# Editing a nanobody against a helix-turn-helix regulator

The target is a helix-turn-helix transcriptional regulator from Bacillales.

Target sequence: MNEMSEKIRIALIKKGMTLTQLAEKMGVSQPNLSKKLKRNNFNEEELRRIAKLLDMKYEAYFVMGDGTKI

Starting nanobody, numbered sequentially: QVQLVESGGGLVQAGDSLRLSCAASGRTFSSYYMGWFRQALGKEREFVAVISRRSSFTYYTDSVKGRFTISRDNAKNTVYLQMNSLKPEDTAVYYCARLNEDDFDGIFQASGYDYWGQGTQVTVSS

Backbone model:
Amino acid sequence: MNEMSEKIRIALIKKGMTLTQLAEKMGVSQPNLSKKLKRNNFNEEELRRIAKLLDMKYEAYFVMGDGTKI
Amino acid sequence: QVQLVESGGGLVQAGDSLRLSCAASGRTFSSYYMGWFRQALGKEREFVAVISRRSSFTYYTDSVKGRFTISRDNAKNTVYLQMNSLKPEDTAVYYCARLNEDDFDGIFQASGYDYWGQGTQVTVSS
Repeated sequence: MNEMSEKIRIALIKKGMTLTQLAEKMGVSQPNLSKKLKRNNFNEEELRRIAKLLDMKYEAYFVMGDGTKI
Repeated sequence: QVQLVESGGGLVQAGDSLRLSCAASGRTFSSYYMGWFRQALGKEREFVAVISRRSSFTYYTDSVKGRFTISRDNAKNTVYLQMNSLKPEDTAVYYCARLNEDDFDGIFQASGYDYWGQGTQVTVSS
């Protein structure tokens, strides 16, 4: 199962954006963002912001045993 | 402290295949991206391939794409490089390396990697 930090790393590569560039767009230092990636320490507000900065969509849902998404 | 030991190199003919292995010490192997680099005589060490922690992402330099496959077995603390359709241009010392977690921007550069193996020679004759 891929943690969200891993998805962010892959997205950075696919979008051609460096971690330093993302940190600049977020208004934080690269070391601070690197630590958050290492710890997988992102709340939903941060994930939505990151997705917007990467020109991507963030979606999250729970899936019931019958396949229903909420 | 991490130690990386490559094996599987040798002398082969163009068109042949080789499988390189990289045995890692330590119990944190599964927490790191792992890469393969190579260094031809008189050249700088160059990026070949990288694999994510759980094999969900791989990336290759253009010259090996479609011919080389990086994989890992986290239960065995081992990274592999399957090299098919070898060419004389693939002749080099091949190195296994561990990405520095704090330097993800260096993922395609030797400077981003904090531990290296001793290297294994691959020689491809025409």

Every structure and every effect on binding described here was computed, not measured.

## The loops facing the target's first helix

The nanobody bearing R54W + F104T was predicted to engage the target less tightly than the starting design. R54 in CDR2 had only grazed target M1 and E3, while F104 in CDR3 had packed against target R9 and I13. Threonine offers much less nonpolar surface, but the variant had no reliable pose to show which edit mattered.

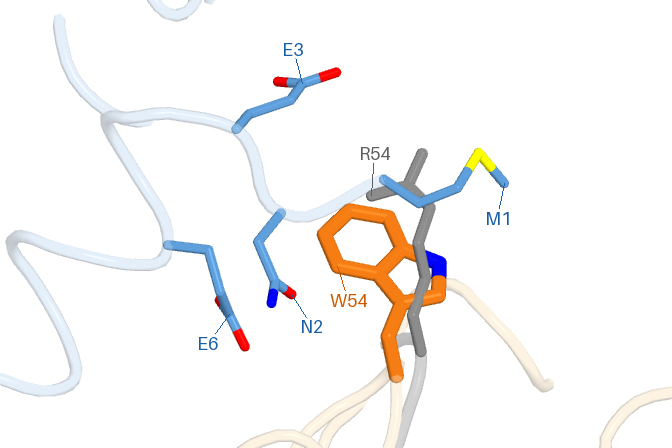
R54W near target M1, N2, E3 and E6, with the old side chain gray, the new one orange and target residues blue. In every panel, a dashed line is a polar contact in that particular model; a bond that most other predictions lack is treated as absent in the text.

The predicted effect of Y33R + S52R was strongly detrimental. Y33 in CDR1 had hydrogen-bonded to target E6 and packed against E6 and R9, while S52 in CDR2 lightly touched E6. The arginines may have crowded this spot or been repelled by target R9, though no dependable pose emerged.

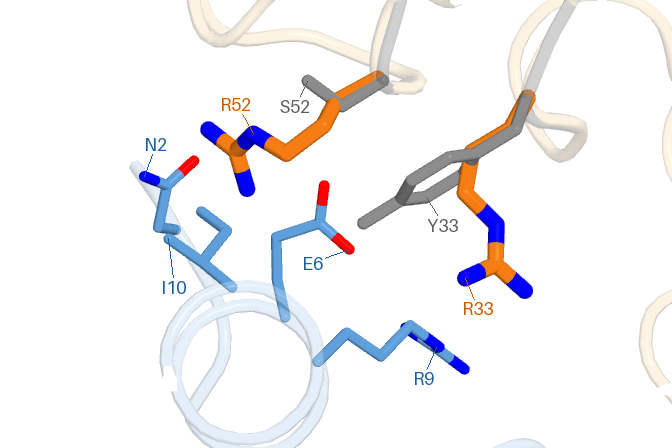
Y33R + S52R laid onto the earlier pose, with target N2, E6, R9 and I10.

After R54S, the nanobody was expected to hold on about as tightly as before. Serine traded arginine's glancing contacts for a hydrogen bond to target N2, suggesting that the long side chain had contributed little. The starting sequence remained the working design.

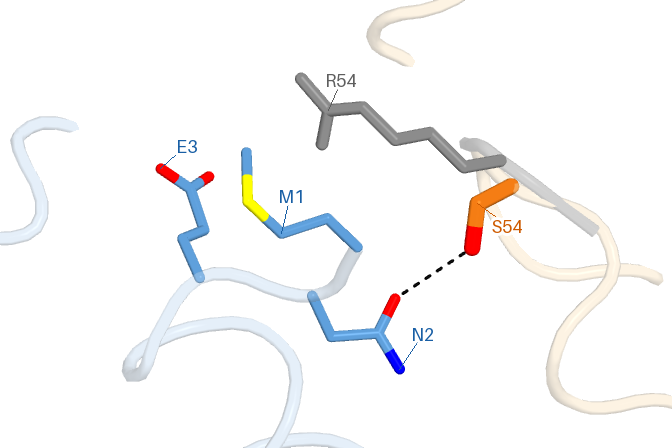
R54S beside target M1, N2 and E3.

## The flanks in CDR3 and CDR2

With D102F, modelled binding appeared unaffected. D102 in CDR3 had formed a salt bridge with target K38, and phenylalanine packed against that lysine instead. Lysine has a hydrocarbon stem beneath its charged tip, so one contact may have compensated for the other. The edit was not kept.

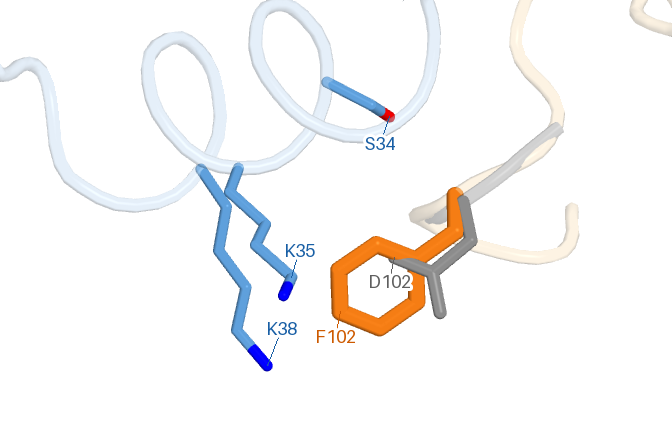
D102F with target S34, K35 and K38.

The variant carrying S55L + A110P was predicted to bind more tightly and became the working design. S55 in CDR2 had made no lasting contact, whereas leucine packed against target E6 and I10. Nearby, the nanobody's R53 gained a salt bridge to target E6, R54 packed and paired with target E3, and S56 lost its hydrogen bond to target N2. Position 110 in CDR3 had no stable target contact before or after. Leucine's new packing is the visible explanation, but proline might have helped by stiffening its loop.

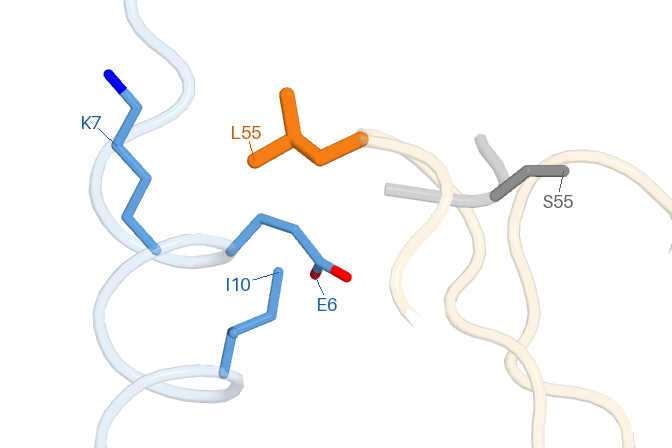
S55L against target E6, K7 and I10, with the old binder laid onto the new pose.

## The polar site at T20 and the patch around I13

The computed effect of R54Y + D105N was strongly unfavorable. Tyrosine gave up the salt bridge to target E3 and lay against target M1 and E6. In CDR3, D105 had hydrogen-bonded to target T20 and the backbone of L19 and T20. Asparagine kept those bonds but lost packing on target T18. Backbone amides at the start of a helix often favor a negative charge, so neutralizing D105 may have been costly, although the edits were not separated.

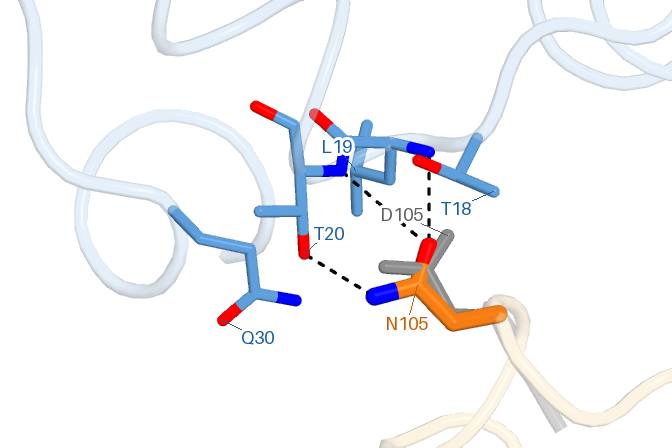
D105N with target T18, L19, T20 and Q30.

After F57Y, the predicted hold was looser than the working design's. F57 in CDR2 had packed against target I10, I13 and K14. Tyrosine lost the I13 contact, and the nanobody's R54 stopped packing on target E3. The added hydroxyl probably suited this largely nonpolar patch poorly.

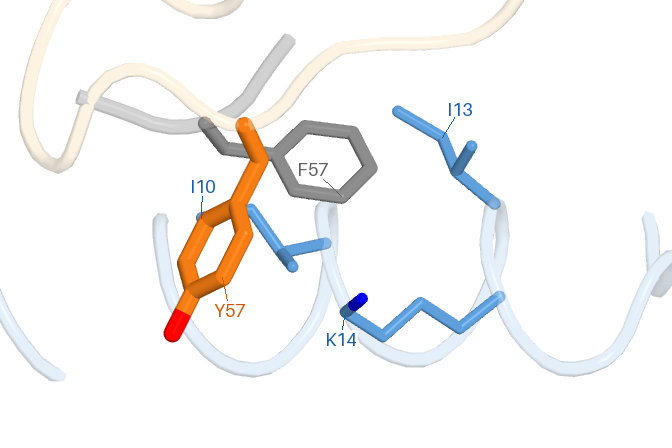
F57Y against target I10, I13 and K14.

With R53Q + D105T, predicted binding appeared greatly diminished. R53 had paired with target E6 while sitting near the like charge of target R9. Glutamine cannot make that salt bridge, and threonine removes the carboxylate that had met target L19 and T20. With no trustworthy pose, either edit could have been responsible.

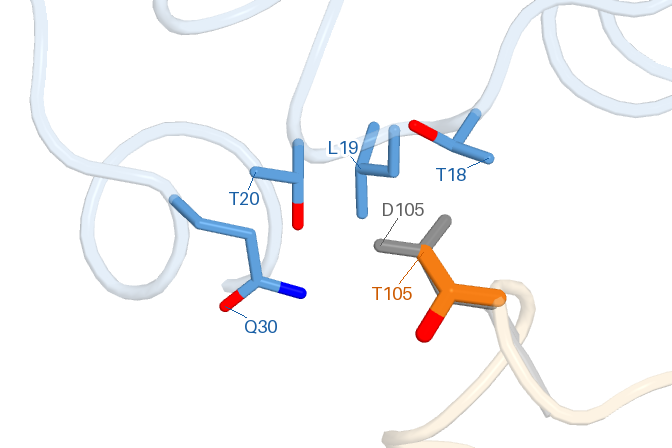
D105T laid onto the earlier pose, with target T18, L19, T20 and Q30.

The nanobody bearing F57L + E101L was modelled as engaging less tightly than the working design. L57 reached the same target residues as the phenylalanine, while position 101 in CDR3 switched its packing from target K38 to R9. The nanobody's L55 lost its packing on target E6 and I10, and R54 its packing on target E3. A smaller residue at 57 may have supported CDR2 less well, but E101L could also have contributed.

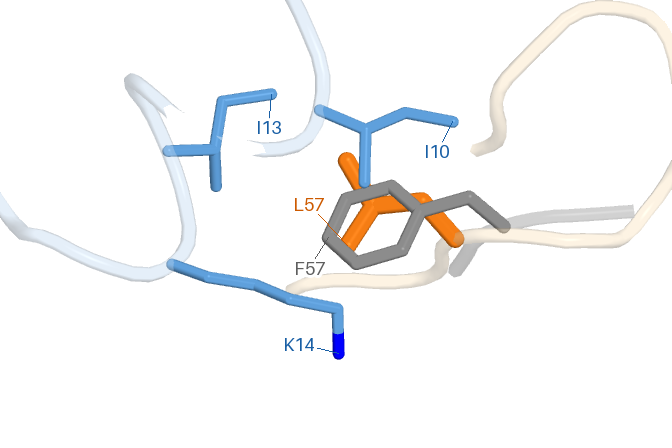
F57L against target I10, I13 and K14.

The effect of F108N on predicted binding was severely detrimental. F108 in CDR3 had only brushed target I13, and asparagine made no persistent contact. The nanobody also lost R54's packing on target E3 and E101's on target K38. So faint a direct contact hardly explains so large a drop. The ring may instead have helped hold CDR3 in shape.

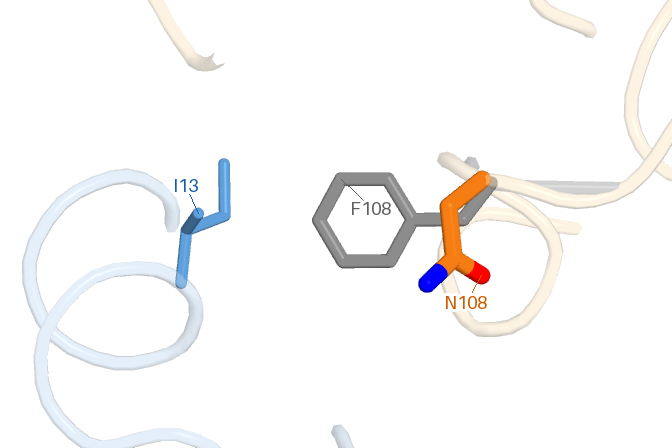
F108N beside target I13.

After E101W + F104D, the nanobody was expected to hold on far more loosely. E101 had rested against target K38, and F104 against target R9, L12 and I13. A charge facing leucine and isoleucine is usually costly, and tryptophan may have been too bulky, but the pose was too uncertain to tell.

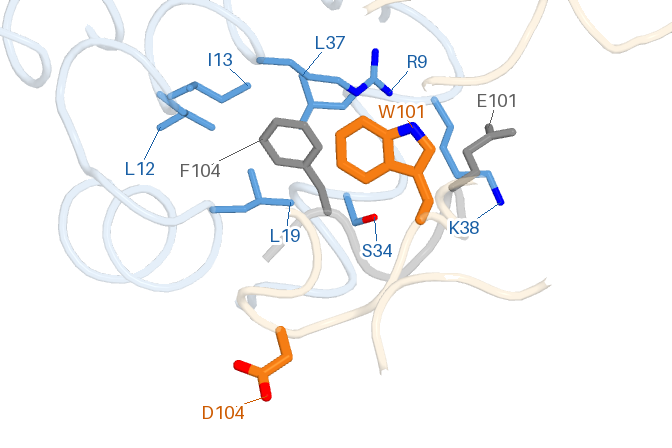
E101W + F104D laid onto the earlier pose, with target R9, L12, I13, L19, S34, L37 and K38.

## CDR1 and CDR2 around E6

With Y33W, predicted binding appeared enhanced, and this became the working design. Tryptophan kept tyrosine's hydrogen bond to target E6 and its packing on E6 and R9, while extending to target I10 and I13. The larger ring system probably helped by covering more of the helix's nonpolar face. The nanobody's R53 and R54 gained backbone hydrogen bonds to target E6, although R54 let go of target E3 and I107 of target I13.

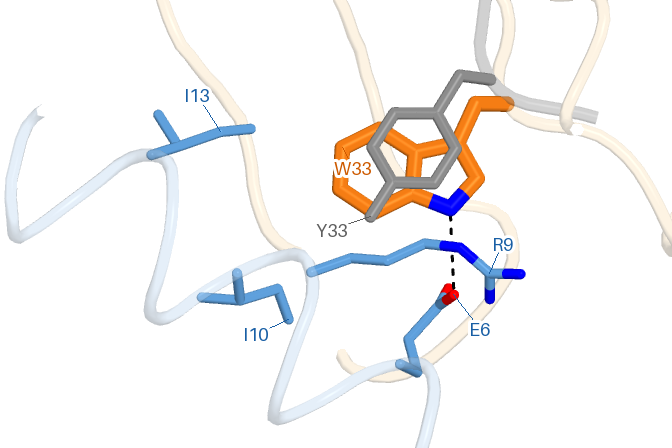
Y33W against target E6, R9, I10 and I13.

The variant bearing R54K + L55F was predicted to bind about as tightly as the working design and was not kept. Lysine preserved the contacts with target E6 and added a salt bridge to target E3. Phenylalanine covered target E3, E6, K7 and I10, just as leucine had, while the nanobody's F108 lost touch with target I13. Together, the extra charge pair and larger side chain brought no net gain.

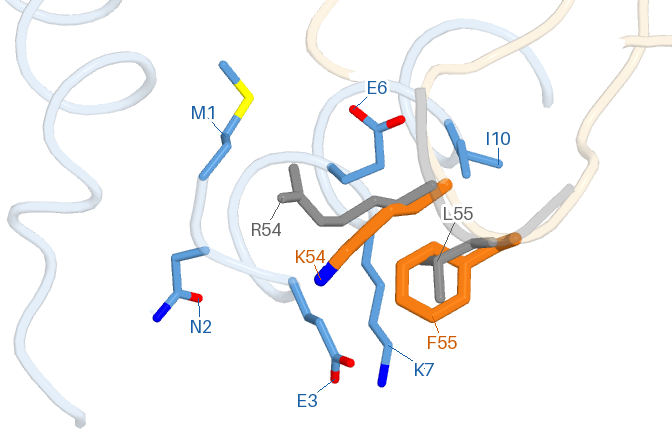
R54K + L55F with target M1, N2, E3, E6, K7 and I10.

The computed effect of R53P + R54S was favorable, and both edits entered the working design. Proline still packed on target E6, giving up arginine's salt bridge and backbone hydrogen bond but removing a positive charge near target R9. S54 kept its backbone bond to E6 and added one from its side chain. The nanobody's S52 and the backbone of L55 also bonded to that glutamate, while W33 released it.

A compact loop cradling target E6 with hydrogen bonds seems to have served better than the salt bridge. R54S alone had been neutral, but in an earlier design, so proline cannot take sole credit.

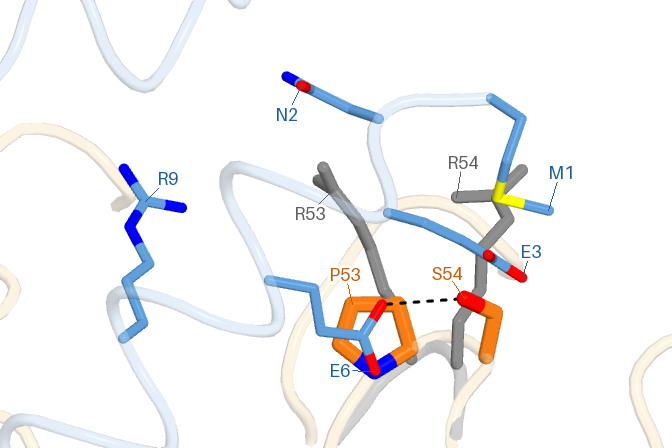
R53P + R54S with target M1, N2, E3, E6 and R9.

After P53Y + F57Y, the modelled hold was looser than the working design's. Y53 kept the packing on target E6 and added hydrogen bonds to E6 and the backbone of target N2, and the nanobody's W33 regained E6. This time Y57 retained target I10, I13 and K14. However, the nanobody's E101 lost its backbone bond to target R9, and F108 its packing on target I13. F57Y had already been unfavorable alone, so the cost of replacing proline remains unclear.

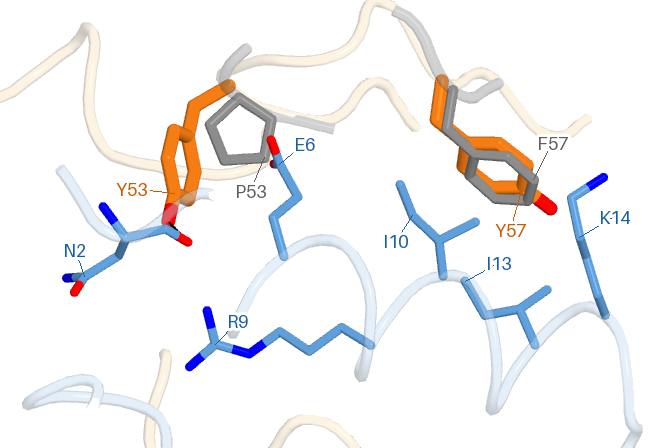
P53Y + F57Y with target N2, E6, R9, I10, I13 and K14.

With S54T + E101D, predicted binding appeared unchanged, and neither edit was kept. Threonine reproduced serine's hydrogen bonds to target E6. Aspartate kept the backbone bond to target R9, adding a salt bridge to it and packing on target K38. These additions gave no net benefit, perhaps because exposed charges are already well served by water.

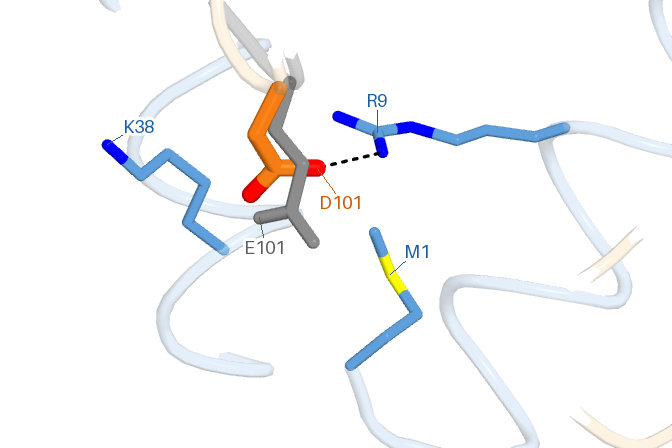
E101D with target M1, R9 and K38.

## What this target wants from a binder

The best design carried Y33W + R53P + R54S + S55L + A110P. It was predicted to bind far better than the start, with a confidently modelled interface.

Final sequence: QVQLVESGGGLVQAGDSLRLSCAASGRTFSSYWMGWFRQALGKEREFVAVISPSLSFTYYTDSVKGRFTISRDNAKNTVYLQMNSLKPEDTAVYYCARLNEDDFDGIFQPSGYDYWGQGTQVTVSS

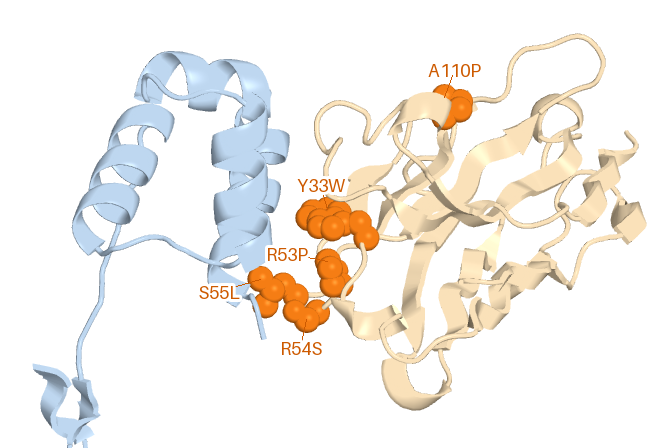
The final complex, with the target pale blue, the nanobody pale orange and side chains that differ from the start as orange spheres.

The predictions favor broad nonpolar cover of the target's first helix, especially I10 and I13. On the nanobody, that means tryptophan at 33, leucine or phenylalanine at 55, and phenylalanine at 57, 104 and 108. Single edits support the choices at 33, 57 and 108, while the evidence at 55 and 104 comes from paired edits.

Polar contacts are favored at two sites. Target E6 suits a compact CDR2 with S52, P53 and serine or threonine at 54, which offers both backbone and side-chain hydrogen bonds. Target L19 and T20 appear to suit aspartate at nanobody position 105, though it was never changed alone. Position 102, facing target K38, tolerated either an acid or an aromatic ring.

The predictions argue against polar replacements for the nanobody's phenylalanines, even one that hardly touches the target, and against placing arginines at both 33 and 52. They also give little reason to chase extra salt bridges, since variants that only added these to an otherwise similar interface fared no better.